User: Which surface does this binder cover on its target, the co-chaperone DjlA N-terminal domain-containing protein?

Target: MLEQIRAFLSNLQGDNQRSGPDASDPDVAAVALFYHVIGADGVVDEAEAEALKTMIAEEYADSGNSAKVLLEAGEAADRESVDLYSFTSVLNRSLDPEAKVHFIELLWRLAYADGHRHELEDHVVWRISDLMGVSSRDRVLARQRALKDAGIHGGEHESDGV

Starting binder: SLRELLLRAARAIGEARDRTDNPMAKLSYARAEYELREEAEVISPESSPEAFRQVYEVLLSYLREVRDHPAATPELRRESERFIAIAERERNQ

This is the structural model for those sequences.
Amino acid sequence: MLEQIRAFLSNLQGDNQRSGPDASDPDVAAVALFYHVIGADGVVDEAEAEALKTMIAEEYADSGNSAKVLLEAGEAADRESVDLYSFTSVLNRSLDPEAKVHFIELLWRLAYADGHRHELEDHVVWRISDLMGVSSRDRVLARQRALKDAGIHGGEHESDGV
Amino acid sequence: SLRELLLRAARAIGEARDRTDNPMAKLSYARAEYELREEAEVISPESSPEAFRQVYEVLLSYLREVRDHPAATPELRRESERFIAIAERERNQ
């Protein structure tokens, strides 16, 4: 029972034991971190908000909760949180190393959704990756992939443009 | 050596961090300095060719971020460009 629920949560929403998701749910913790990133500079633009909705619909499609429920629960969890450590701790227990790198890449794709780099959002993603134990190389390479996907060039010259 | 290049770049960035009064620049430069020093601790002559290539990617990524920072002084930009040129040349060898 508990292992089945945890496995479900590692891929999808799955805290059905509580009749509604909270921050102990890995999917809610993930969405809370997404909100934390796009709100880091105090301004969430519509491009980032729409990218978040699309990302949740695509990456958490098999969740036991709808994208709307995950977005609402994640936003509430982020608003009530005093630090990032609780959310990253939930994900650290749920994600294998490859899934952690994928999650960090999603955070950067979200941060770059408006086609620009945001310094405070970059810092927040960096801190989340550090708390999750993602290596410097893995975070830099994931960021480079996200920048390439967003069509952002200039600072990441050595692997493209040639 | 790549370890020496990482440490020289980290020192230059750390000095820029200490001199700037821009809080966002301090944050960016502290992050870059930390990561370059971490890679310098890990890299060794016995590391694989792929590990060397990846560390050059890390070095170049942070040097370009520092160079392109809106608050970067002309001195820091010039110094970052010098480190970039060295790193690109060594990576291609």

Model: Its second and third helices cover a mostly helical patch, with E119, L120, H123 and W126 on one side and S136, R137, R139, V140 and R143 on the other. Residues numbered above 100 here are the target's, and the rest are the binder's. All structures and binding changes are computed predictions, not observations. Each variant is compared with the parent, the best design so far.

User: In helix 2, S28 grazes E119 and E39 forms a salt bridge with R137. Should I expect S28F with E39N to leave binding intact, or change it?

Model: Leave it about intact, by prediction, so the parent stays. F28 still only grazes E119, and N39 trades the salt bridge for a hydrogen bond to S136, which may offset the loss.

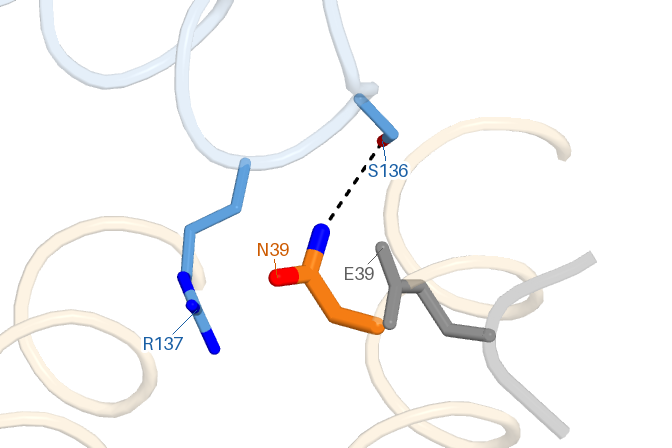
E39N near S136 and R137, with the old side chain gray, the new one orange and target residues blue. Throughout, dashed lines are the polar contacts of just the one model drawn; a bond that most other predictions lack is treated as absent in the text.

User: R31 hydrogen-bonds to H123 and rests on W126. In helix 3, Y62 touches V140, and E65 pairs with R143 but lies near acidic D122. Would the R31M, Y62E, E65D variant hurt the binder's grip?

Model: No, it is predicted to improve it, and becomes the parent. The binder shifts: M31 lies against H123 and W126, E62 pairs with R143, D65 pairs with R117 and R143, and S28 hydrogen-bonds to E119 and H123. Matching acids to arginines probably helps, though no single change can be credited.

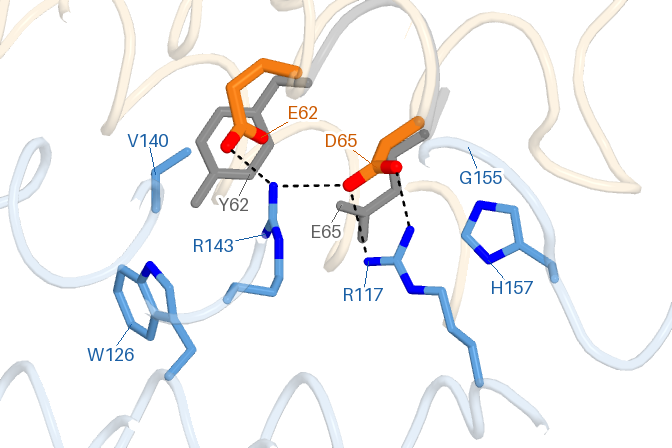
E65D and Y62E among target R117, V140 and R143.

User: D65 now bridges R117 and R143. Explain what D65E does to binding.

Model: It enhances predicted binding and is kept. E65 holds both salt bridges and also packs against R143, perhaps thanks to its extra methylene, although S61 loses a hydrogen bond to Q144.

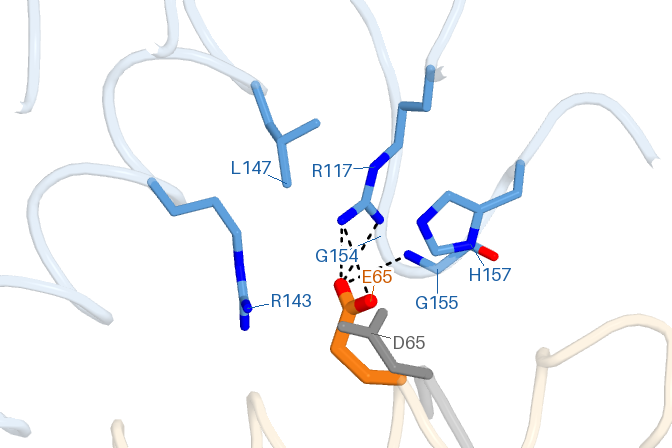
D65E beside target R117 and R143.

User: E38 in helix 2 skims S136, E39 binds R137 by salt bridge and backbone hydrogen bond, and E62 pairs with R143. Should I expect E38Q, E39K and E62Q together to change binding?

Model: Yes, much for the worse in the prediction, so the parent stays. No reliable bound arrangement emerges. Removing three acids and adding a lysine plausibly suits this arginine-rich surface poorly.

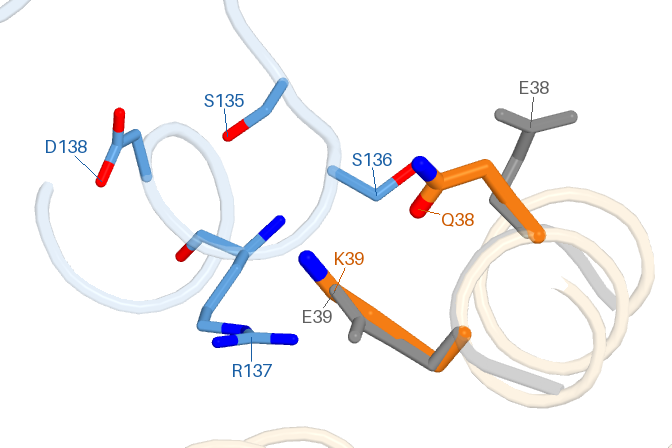
E39K and E38Q laid onto the parent's pose, near target S136 and R137.

User: E35 in helix 2 hydrogen-bonds to W126 and S136, touches V140 and pairs with R139. Would E35I hurt the grip?

Model: Yes, predicted binding weakens sharply, and the change is dropped. The binder cannot be placed with confidence. Isoleucine's side chain offers neither charge nor hydrogen bonds, which this polar site probably needs.

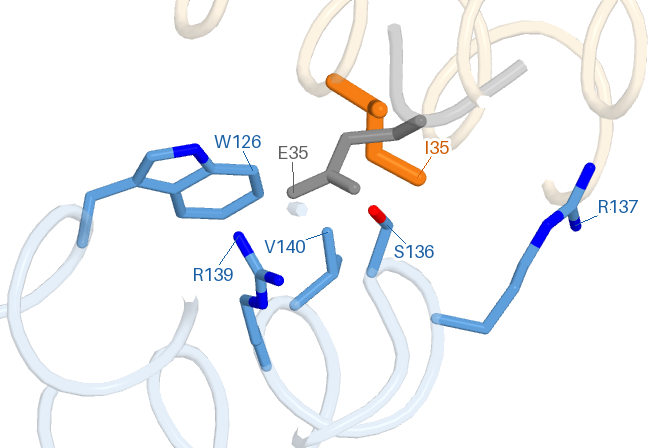
E35I with target W126, S136 and R139.

User: Explain what E35R does, replacing that same partner of R139.

Model: It greatly impairs predicted binding, so E35 stays. Again there is no trustworthy pose, but a long, positive side chain would likely be repelled by R139.

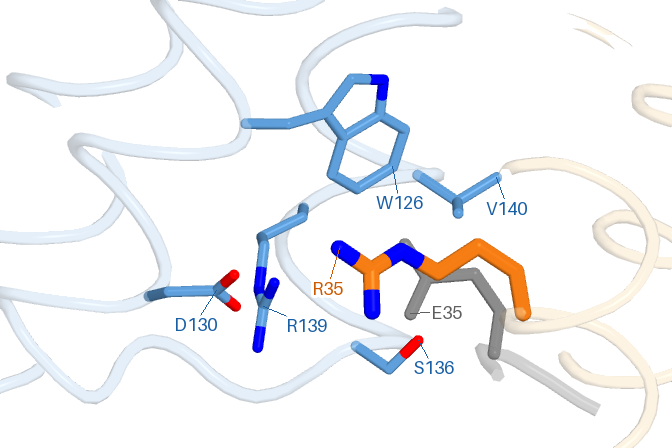
E35R with target W126, D130, S136 and R139.

User: R64 in helix 3 has no steady target contact. Should I expect R64S, combined with E35Q opposite R139, to leave binding intact?

Model: No, modelled binding is far worse, and the parent stays. Q35 keeps the hydrogen bond to S136 but loses W126, V140 and the salt bridge, while R139 pairs with E62 instead. Glutamine is close to glutamate in size, so the missing charge is the likely cause, though R64S is not tested separately.

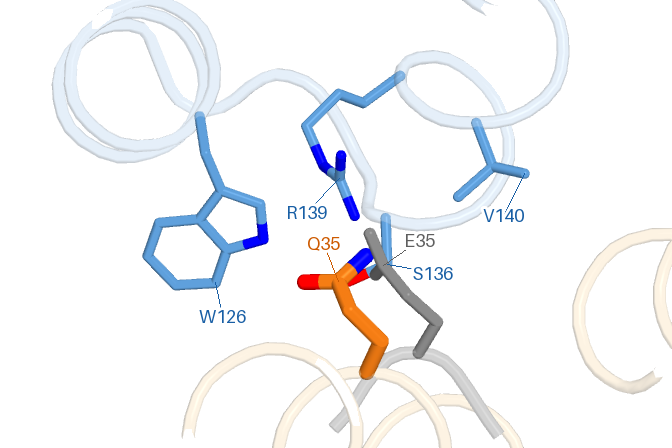
E35Q with target W126, S136, R139 and V140.

User: Would E35D with E38D hurt the grip? They shorten the acid paired with R139 and the one skimming S136.

Model: No, they are expected to improve it, and both are carried forward. D35 keeps S136 and the R139 salt bridge while giving up W126 and V140. D38 now sits against S136 and hydrogen-bonds to it. This suggests that charge matters more than reach at position 35.

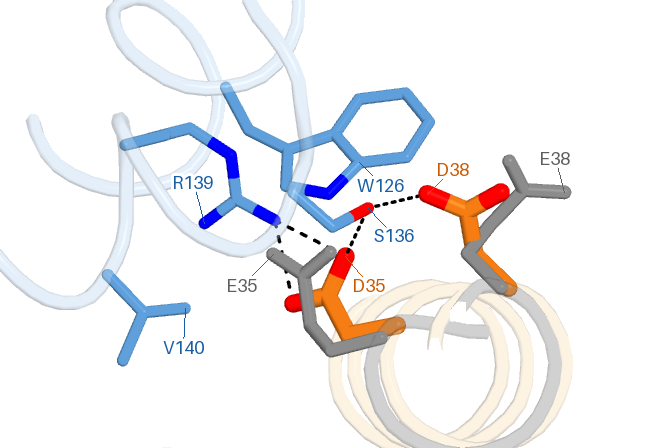
E35D and E38D around target S136 and R139.

User: M24, early in helix 2, lies against E119, L120 and H123. Explain what M24E does to binding.

Model: It impairs predicted binding and is dropped. E24 touches only E119, a like charge, and S28 loses its hydrogen bond to H123. Repulsion and lost packing probably both contribute.

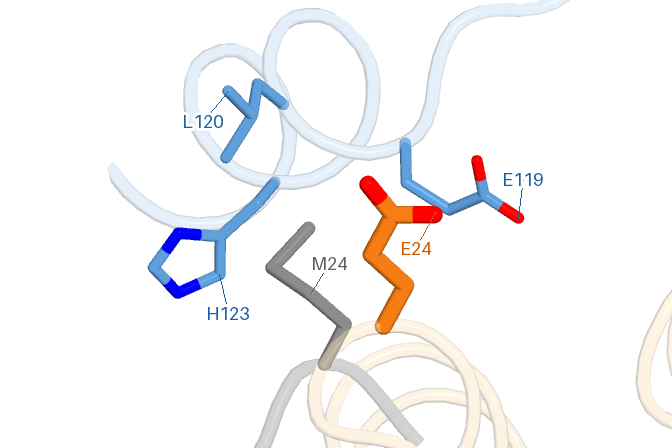
M24E facing target E119, L120 and H123.

User: M31 covers H123 and W126, and D38 hydrogen-bonds to S136. Should I expect M31A with D38E to leave binding intact, or change it?

Model: Change it, much for the worse by prediction, so neither is kept. E38 still bonds to S136, but A31 reaches only W126, M24 leaves H123, and S28 loses both hydrogen bonds. Alanine may be too small to support this region, although D38E could share the blame.

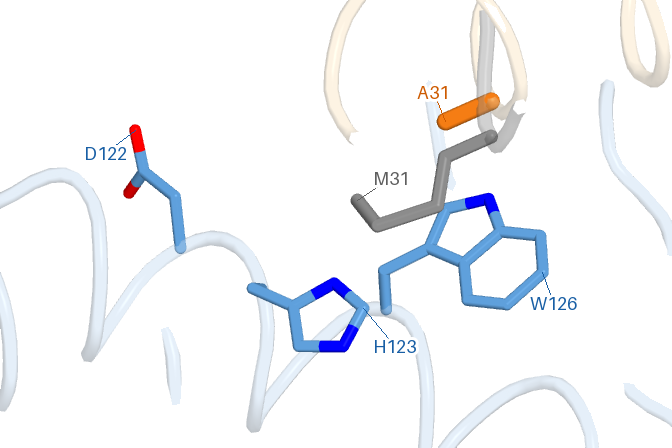
M31A near target D122, H123 and W126.

User: Would M24S hurt the grip, given methionine's contacts with E119, L120 and H123?

Model: Yes, it would weaken modelled binding, so M24 stays. S24 hydrogen-bonds to E119, which apparently cannot replace the packing of a longer, nonpolar side chain.

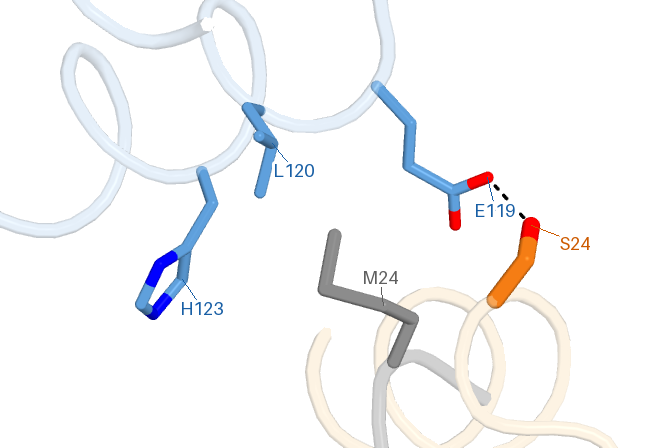
M24S facing target E119, L120 and H123.

User: L5 in helix 1 makes no lasting target contact, and Y34 in helix 2 leans on W126. Explain what L5E with Y34H does.

Model: It leaves predicted binding about unchanged, and the parent stays. E5 makes no lasting contact either, and H34 still leans on W126, so either ring seems adequate.

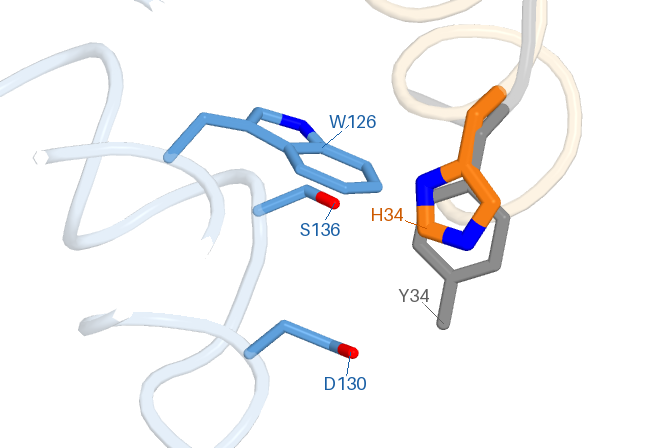
Y34H near target W126, D130 and S136.

User: M24 spans E119, L120 and H123, while V42 in helix 2 just brushes R137. Should I expect M24W with V42D to change binding?

Model: Yes, computed binding is far worse, and both are dropped. The binder shifts, W24 touches E119 and L120 but not H123, and S28 loses its bond to H123. D42 finds no steady partner. Tryptophan may be too bulky here, but aspartate could also unsettle the helix.

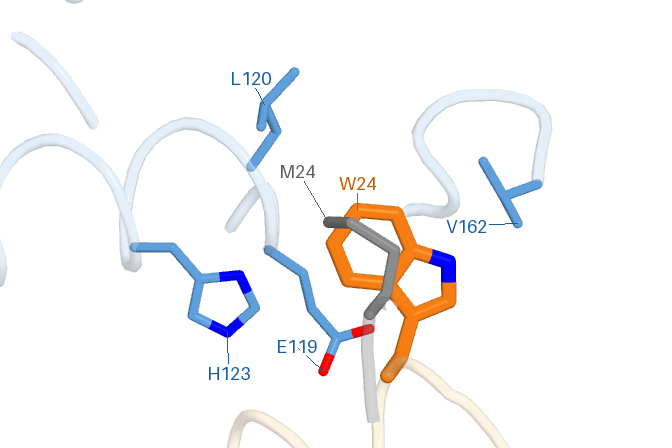
M24W with target E119, L120 and H123.

User: M31 contacts H123 and W126. E65 now pairs with R117, rests on R143 and lies near D122. Would M31I with E65D hurt the grip?

Model: No, the prediction is a better grip, making this the parent. I31 touches only W126, which Y34 no longer contacts. D65 bridges both arginines without crowding D122, and D68 hydrogen-bonds to the backbone of G155. Since glutamate is favored at 65 in an earlier parent, either the preferred length depends on the surroundings or I31 supplies the gain.

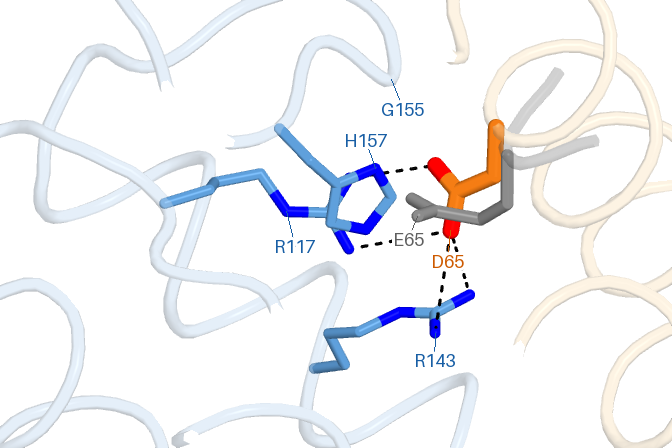
E65D with target R117, R143 and G155.

User: S28 hydrogen-bonds to E119 and H123, and S61 in helix 3 to R143 and Q144. Explain what S28K with S61Q does.

Model: It severely impairs predicted binding, so the parent stays. K28 sits near the like charges of R117 and R143, Q61 merely touches V140, and the serines' hydrogen bonds vanish. The M24–H123, E62–R143 and D68–G155 contacts go too. Repulsion and added bulk are plausible causes.

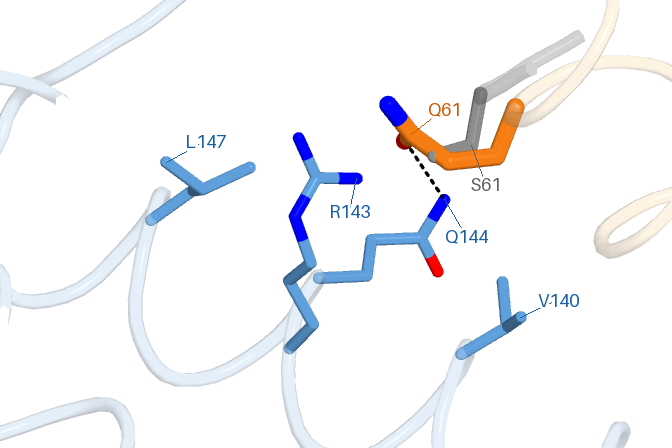
S61Q among target V140, R143 and Q144.

User: Which design is best overall, and what does this target want?

Model: The best carries R31I, E35D, E38D, Y62E and E65D relative to the start. It is predicted to bind far better, with a confidently modelled interface.

Final binder: SLRELLLRAARAIGEARDRTDNPMAKLSYAIAEYDLRDEAEVISPESSPEAFRQVYEVLLSELRDVRDHPAATPELRRESERFIAIAERERNQ

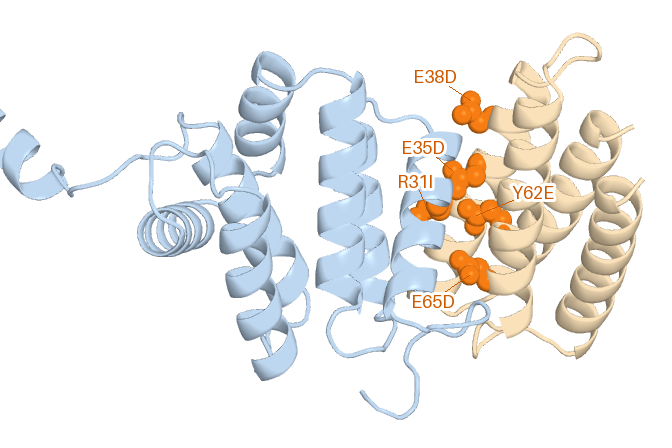
The final complex, with the target pale blue, the binder pale orange and side chains that differ from the start as orange spheres.

The predictions favor acids facing the target's arginines: D35 at R139, E39 at R137, E62 at R143, and aspartate or glutamate at 65 between R117 and R143. The evidence is strongest at 35, where every variant without an acid fares far worse, whereas 39 tolerates asparagine in the starting design.

They also favor methionine at 24 against E119, L120 and H123, a medium-sized nonpolar residue at 31 on W126, and short hydrogen-bonding side chains at 28, 38 and 61. They disfavor serine or glutamate at 24 and arginine at 35. With less certainty, because the changes come in combinations, they argue against lysine at 28 or 39, tryptophan at 24 and alanine at 31.